Side-chain swaps in a nanobody against archaeal Spt5

The target, archaeal transcription elongation factor Spt5: MNELPGEGNIFAIRTTIGQEKAVAEIIERRVKGSKDIDIRAILVPETLNGYVFIEAGSLKDVLTAASGIPHVRGQVSGKVKLEDIEHFITVKSQVEMISAGDVVEVIRGPFKGERATILRVDTSKEEVVLELIESPNPIPIRVHADYVKLVERRGEEEEEEEEE

The starting nanobody: QVQLVESGGGLAQAGGSLRLSCAASGRTSSIEYVAWFRQPPGKEREFVAAGSLSSDSTYYADSVKGRFTISRDNAKNTVYLQMNSLKPEDTAVYYCAAAGAELDVGGGLNDYWGQGTQVTVSS

The site combines a hydrophobic patch (Pro110, Phe111, Ile139, Pro140, Ile141) with charged strand residues (Arg120, Glu127, Arg142). Numbering is sequential along each chain; residues named here from 110 upward are the target's, and lower ones the binder's. All structures and outcomes are model predictions, so experiments might disagree.

1. Problem: Ala50 grazes Ile139, while Glu102 forms salt bridges with Arg120 and Arg142. Is the A50V, E102Y variant expected to keep, gain or lose binding? Solution: Likely to lose it. Val50 rests against Ile139 and Tyr102 hydrogen-bonds to Arg142, but both salt bridges vanish. Losing the acid is a plausible cause, though the swaps are not separated.

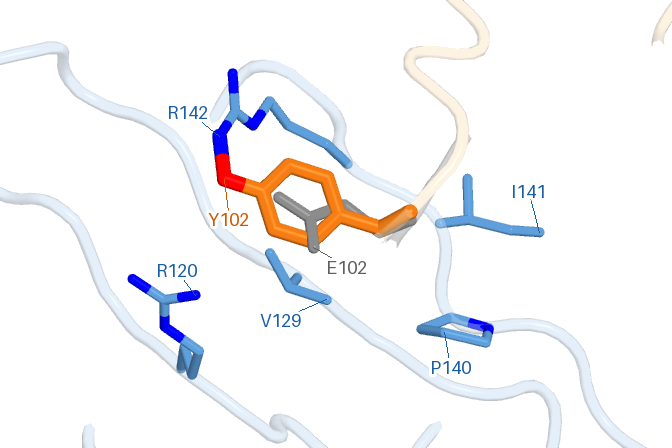
E102Y (old side chain gray, new orange) near the target's Arg120 and Arg142 (blue). Only one of the repeated predictions is pictured each time, with dashes for its possible hydrogen bonds; the description keeps to bonds found in a majority of the models.

2. Problem: Gly51 brushes Ile139, and Gly106 has no steady contact. Does G51R with G106Q strengthen, weaken or preserve predicted binding? Solution: It roughly preserves it, so the starting design remains the running best. Gln106 reaches Val143, His144 and Tyr147, hydrogen-bonding to the His144 backbone, while Arg51 stays peripheral. The added contacts bring no evident gain.

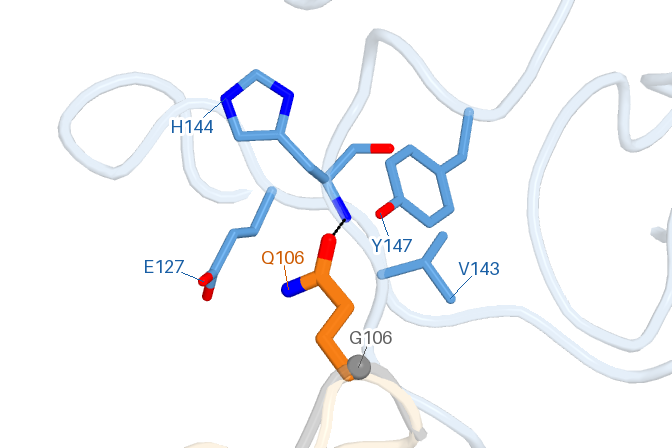
G106Q with Val143, His144 and Tyr147.

3. Problem: Tyr33 lies against Ile139 and Pro140. Tyr59 touches Phe111, Leu132, Ser135, Pro138, Ile139 and Ile141, and hydrogen-bonds to the Ile139 backbone. Is the Y33G, Y59F variant predicted to hold on as well? Solution: No, far less well, and it has no reliable pose. Removing one ring and the other's hydroxyl could cost both packing and a hydrogen bond.

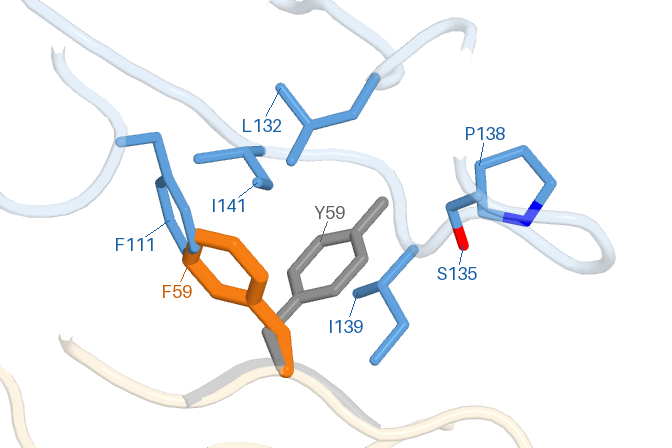
Y59F, laid onto the earlier pose, near Phe111 and Ile139.

4. Problem: Tyr59 sits on the hydrophobic patch, and Gly106 is free of steady contacts. Is the Y59W, G106Y version expected to outdo the running best? Solution: No, it is predicted to be a much poorer binder, with its placement uncertain. Either large ring might crowd the interface.

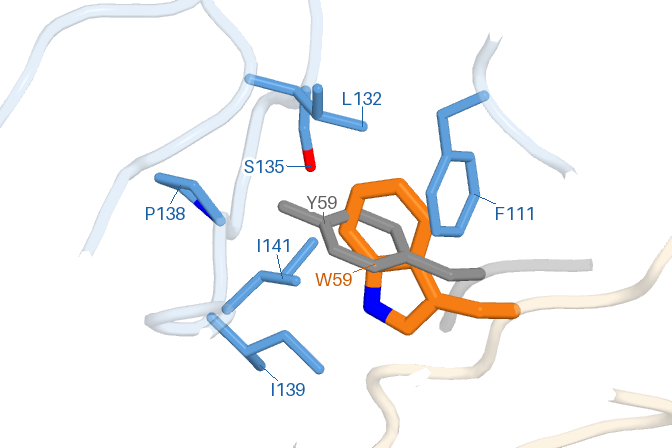
Y59W with Phe111, Leu132 and Ile139.

5. Problem: Ser57 touches Ile139 and hydrogen-bonds to the Asn137 backbone; Val105 meets Pro110, Phe111 and Ile141. Should S57G with V105I keep, gain or lose binding? Solution: A gain is predicted, making this the running best. Gly57 gives up its hydrogen bond, but Ile105 adds Val143 and a backbone bond with Arg142, and Tyr59 bonds to the Leu132 backbone. The longer side chain at 105 may fill the hydrophobic surface better.

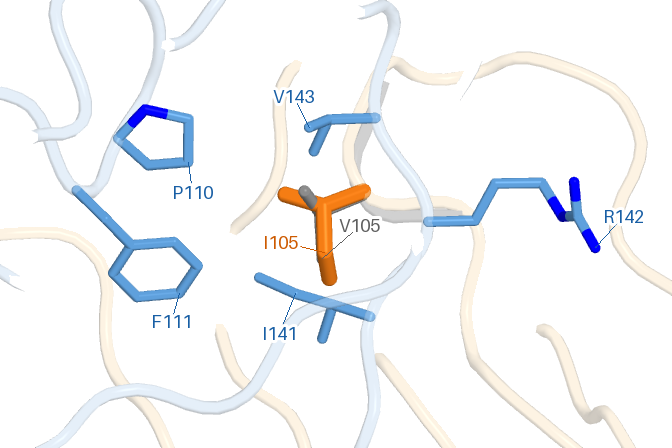
V105I with Pro110, Phe111 and Val143.

6. Problem: Gly57 skims Asn137 and Ile139, while Ile105 covers Pro110, Phe111, Ile141 and Val143. What is the best estimate for G57T with I105N? Solution: Binding weakens sharply by this estimate, leaving no dependable pose. A polar amide probably suits that oily surface poorly, though Thr57 may contribute.

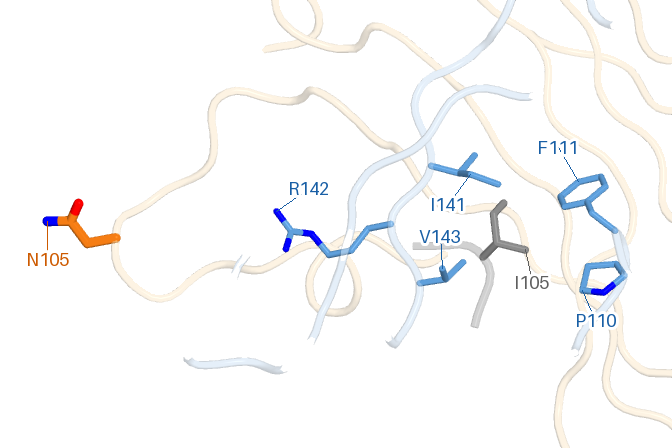
I105N, laid onto the earlier pose, near Phe111 and Val143.

7. Problem: Thr58 grazes Asn137 and Ile139, and Tyr59 bonds to the Leu132 and Ile139 backbones. Does the T58S, Y59R variant still hold on as well? Solution: No, its predicted hold is much weaker. Ser58 remains marginal, and Arg59 keeps only Phe111 and Leu132. Placing a charge on this hydrophobic patch may be costly.

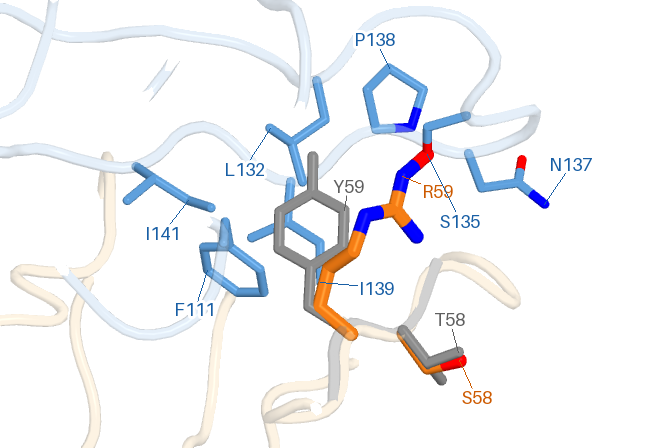
Y59R and T58S with Phe111, Leu132 and Ile139.

8. Problem: Gly57 lightly touches Asn137 and Ile139, beside the broadly packed Tyr59. Is the G57K, Y59D version a better binder than the running best? Solution: No, it is computed to be far poorer and cannot be placed with confidence. Asp59 may suffer from losing water against nonpolar residues, though Lys57 could also interfere.

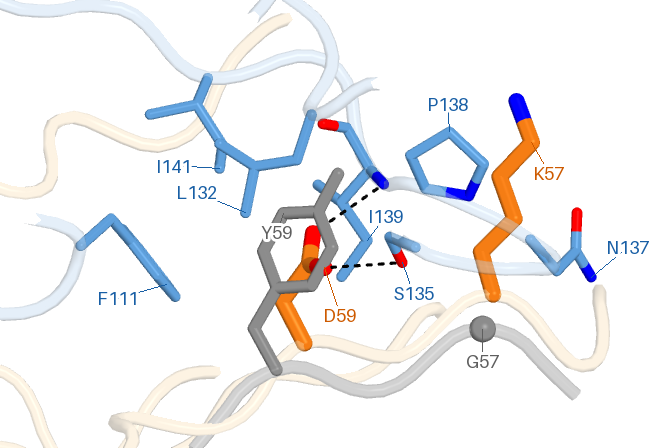
Y59D and G57K with Phe111, Asn137 and Ile139.

9. Problem: Thr58 brushes Asn137 and Ile139, and Leu103 pairs its backbone with Pro140 and Arg142. Is T58A with L103I expected to keep, gain or lose binding? Solution: Likely to gain, and both swaps join the running best. Their own contacts stay unchanged, but framework Asp62 gains a backbone bond with Pro110, Lys65 a salt bridge with Glu114, and Asp104 contact with Arg142. Isoleucine favors strand conformations, which might help seat the binder.

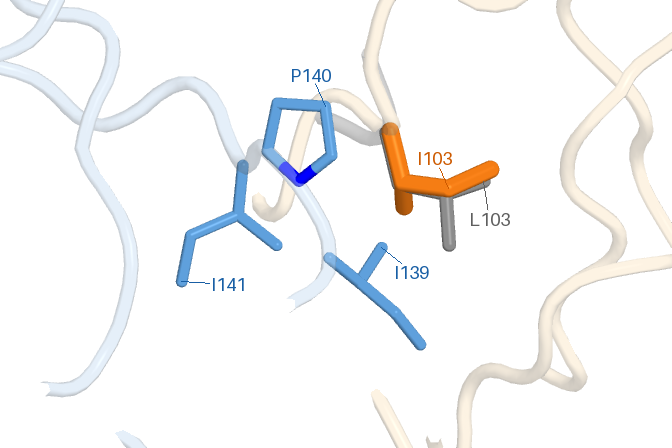
L103I with Ile139, Pro140 and Ile141.

10. Problem: Tyr59 spans the hydrophobic patch, and Glu102 pairs with Arg120 and Arg142. Would Y59W with E102V strengthen, weaken or preserve binding? Solution: It weakens greatly, by this estimate, and no trustworthy pose emerges. Valine cannot form salt bridges, and tryptophan may be too bulky; either could be responsible.

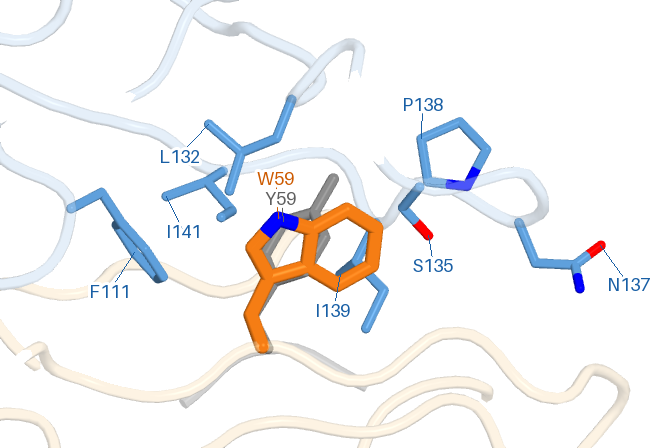
Y59W with Phe111, Ile139 and Ile141.

11. Problem: Tyr59 has its extensive packing and two hydrogen bonds, while Leu109 leans on Arg142. Is the Y59A, L109R variant predicted to hold on as well? Solution: Yes, and even better, so it becomes the running best. Ala59 touches only Phe111 and Ile139, yet Ala58 gains a backbone bond with Asn137, and Ile105 trades Ile141 for Tyr147. Arg109 forms a salt bridge with Glu127, despite the nearby positive Lys125 and Arg142. That bridge, or a closer fit around the small alanine, may offset the lost ring.

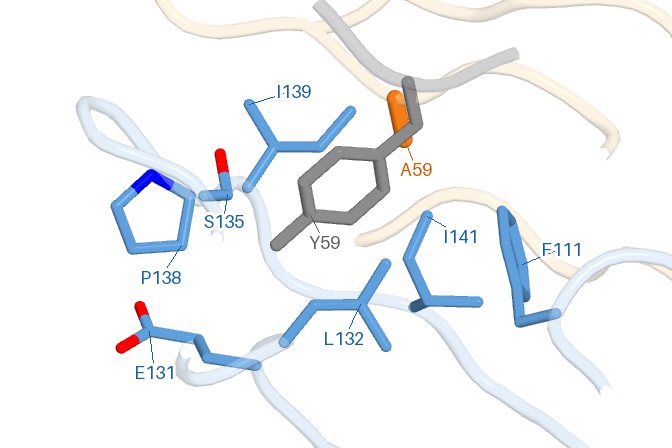
Y59A with Phe111, Leu132 and Ile139.

12. Problem: Gly51 and Ser52 both just reach Ile139. Is the G51A, S52F version expected to beat the running best? Solution: No, predicted binding is far poorer. Both residues stay marginal, but Ile103 loses its bond to Pro140, Ile105 shifts from Tyr147 to Ile141, and Asp62 nears the like-charged Glu114. The swaps may disturb the binder's seating indirectly.

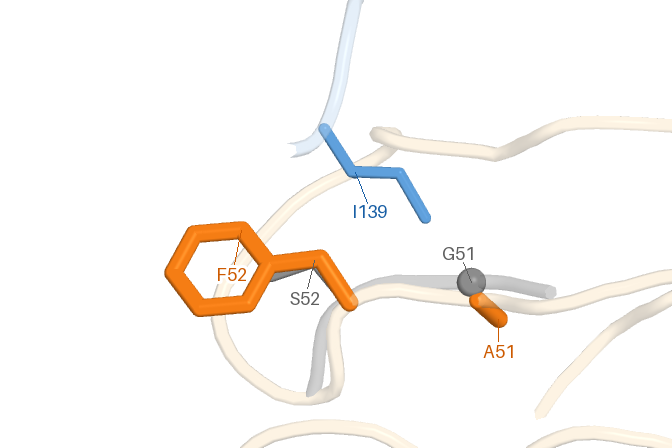
S52F and G51A beside Ile139.

13. Problem: Asp56 skims Asn137, and Ile103 makes backbone bonds with Pro140 and Arg142. Should D56S with I103F keep, gain or lose binding? Solution: A large loss is predicted. Ser56 hydrogen-bonds to Asn137, Phe103 keeps both backbone bonds, and Asp104 loses its closeness to Arg142 and Glu127. These contacts hardly explain the drop, though the ring might strain CDR3.

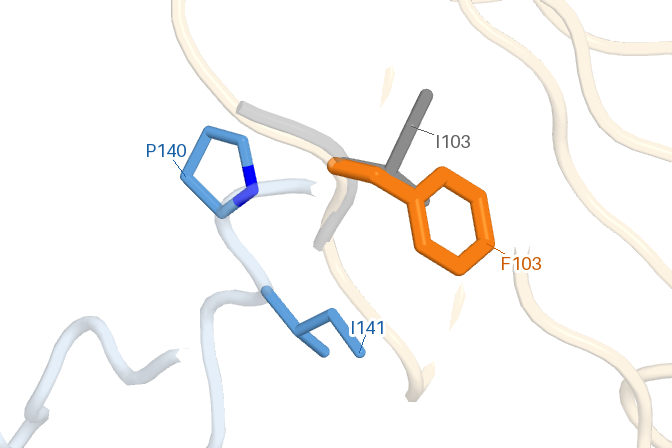
I103F with Pro140 and Ile141.

14. Problem: Gly51 and Ser52 sit at the fringe of Ile139. Does G51H with S52R strengthen, weaken or preserve binding? Solution: It roughly preserves it, by this estimate, and the running best stands. His51 makes no steady contact, and Arg52 only grazes Ile139. Ile103 again loses its Pro140 bond, so that loss alone probably does not explain trial 12.

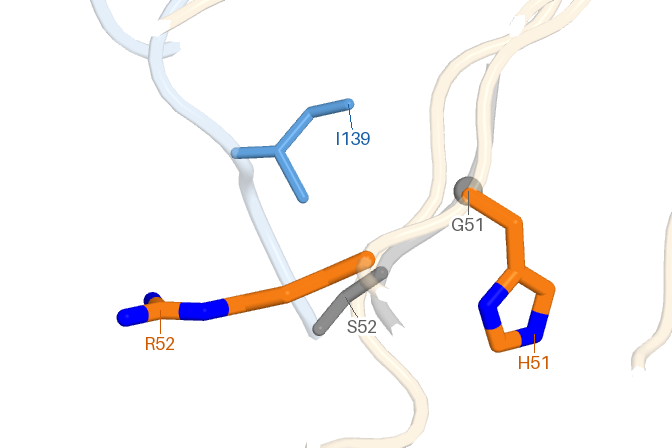
S52R and G51H beside Ile139.

15. Problem: Tyr33 rests on Ile139 and Pro140, and Ile105 on Pro110, Phe111, Val143 and Tyr147. Does the Y33R, I105L variant still hold on as well? Solution: No, it is predicted to hold less well. Leu105 keeps those contacts and adds Ile141, whereas Arg33 loses Ile139. The missing ring seems the likelier cause, though neither swap is tested alone.

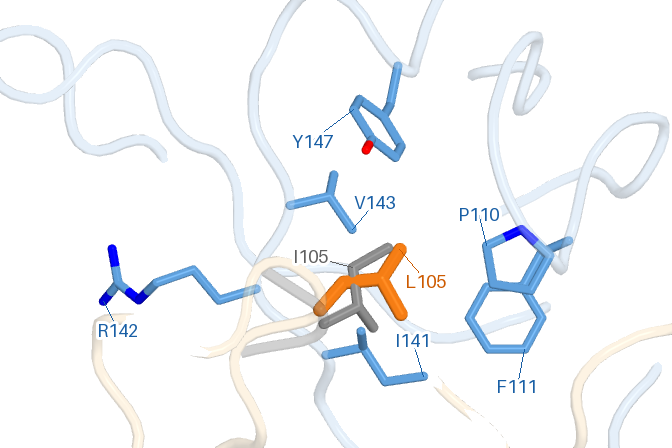
I105L with Phe111, Ile141 and Val143.

The best design overall comes from trial 11 and carries S57G, T58A, Y59A, L103I, V105I and L109R. Its interface is modelled with confidence, and its predicted binding is far better than at the start.

Its sequence: QVQLVESGGGLAQAGGSLRLSCAASGRTSSIEYVAWFRQPPGKEREFVAAGSLSSDGAAYADSVKGRFTISRDNAKNTVYLQMNSLKPEDTAVYYCAAAGAEIDIGGGRNDYWGQGTQVTVSS

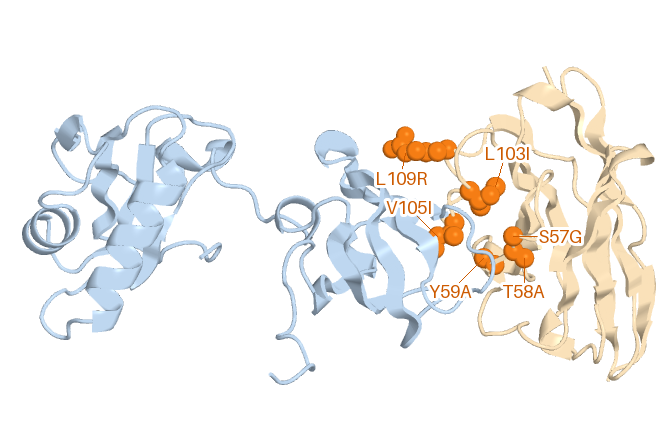
The final complex, target pale blue and binder pale orange, with changed side chains as orange spheres.

The predictions favor nonpolar cover for the target's hydrophobic patch: Tyr33 on Ile139 and Pro140, with Phe47 and Ile105 on Pro110 and Phe111. They favor Ile103 and Ile105 pairing backbones with the target around Arg142, and small residues at 57 to 59, although tyrosine also serves at 59. Charges are best placed opposite partners: Glu102 by Arg120 and Arg142, Arg109 by Glu127, and Lys65 by Glu114.

The predictions disfavor variants with charge or tryptophan at 59, asparagine at 105, phenylalanine at 52 or 103, or a replacement for Tyr33 or Glu102. Every swap comes paired with another, so these single-position lessons remain inferences.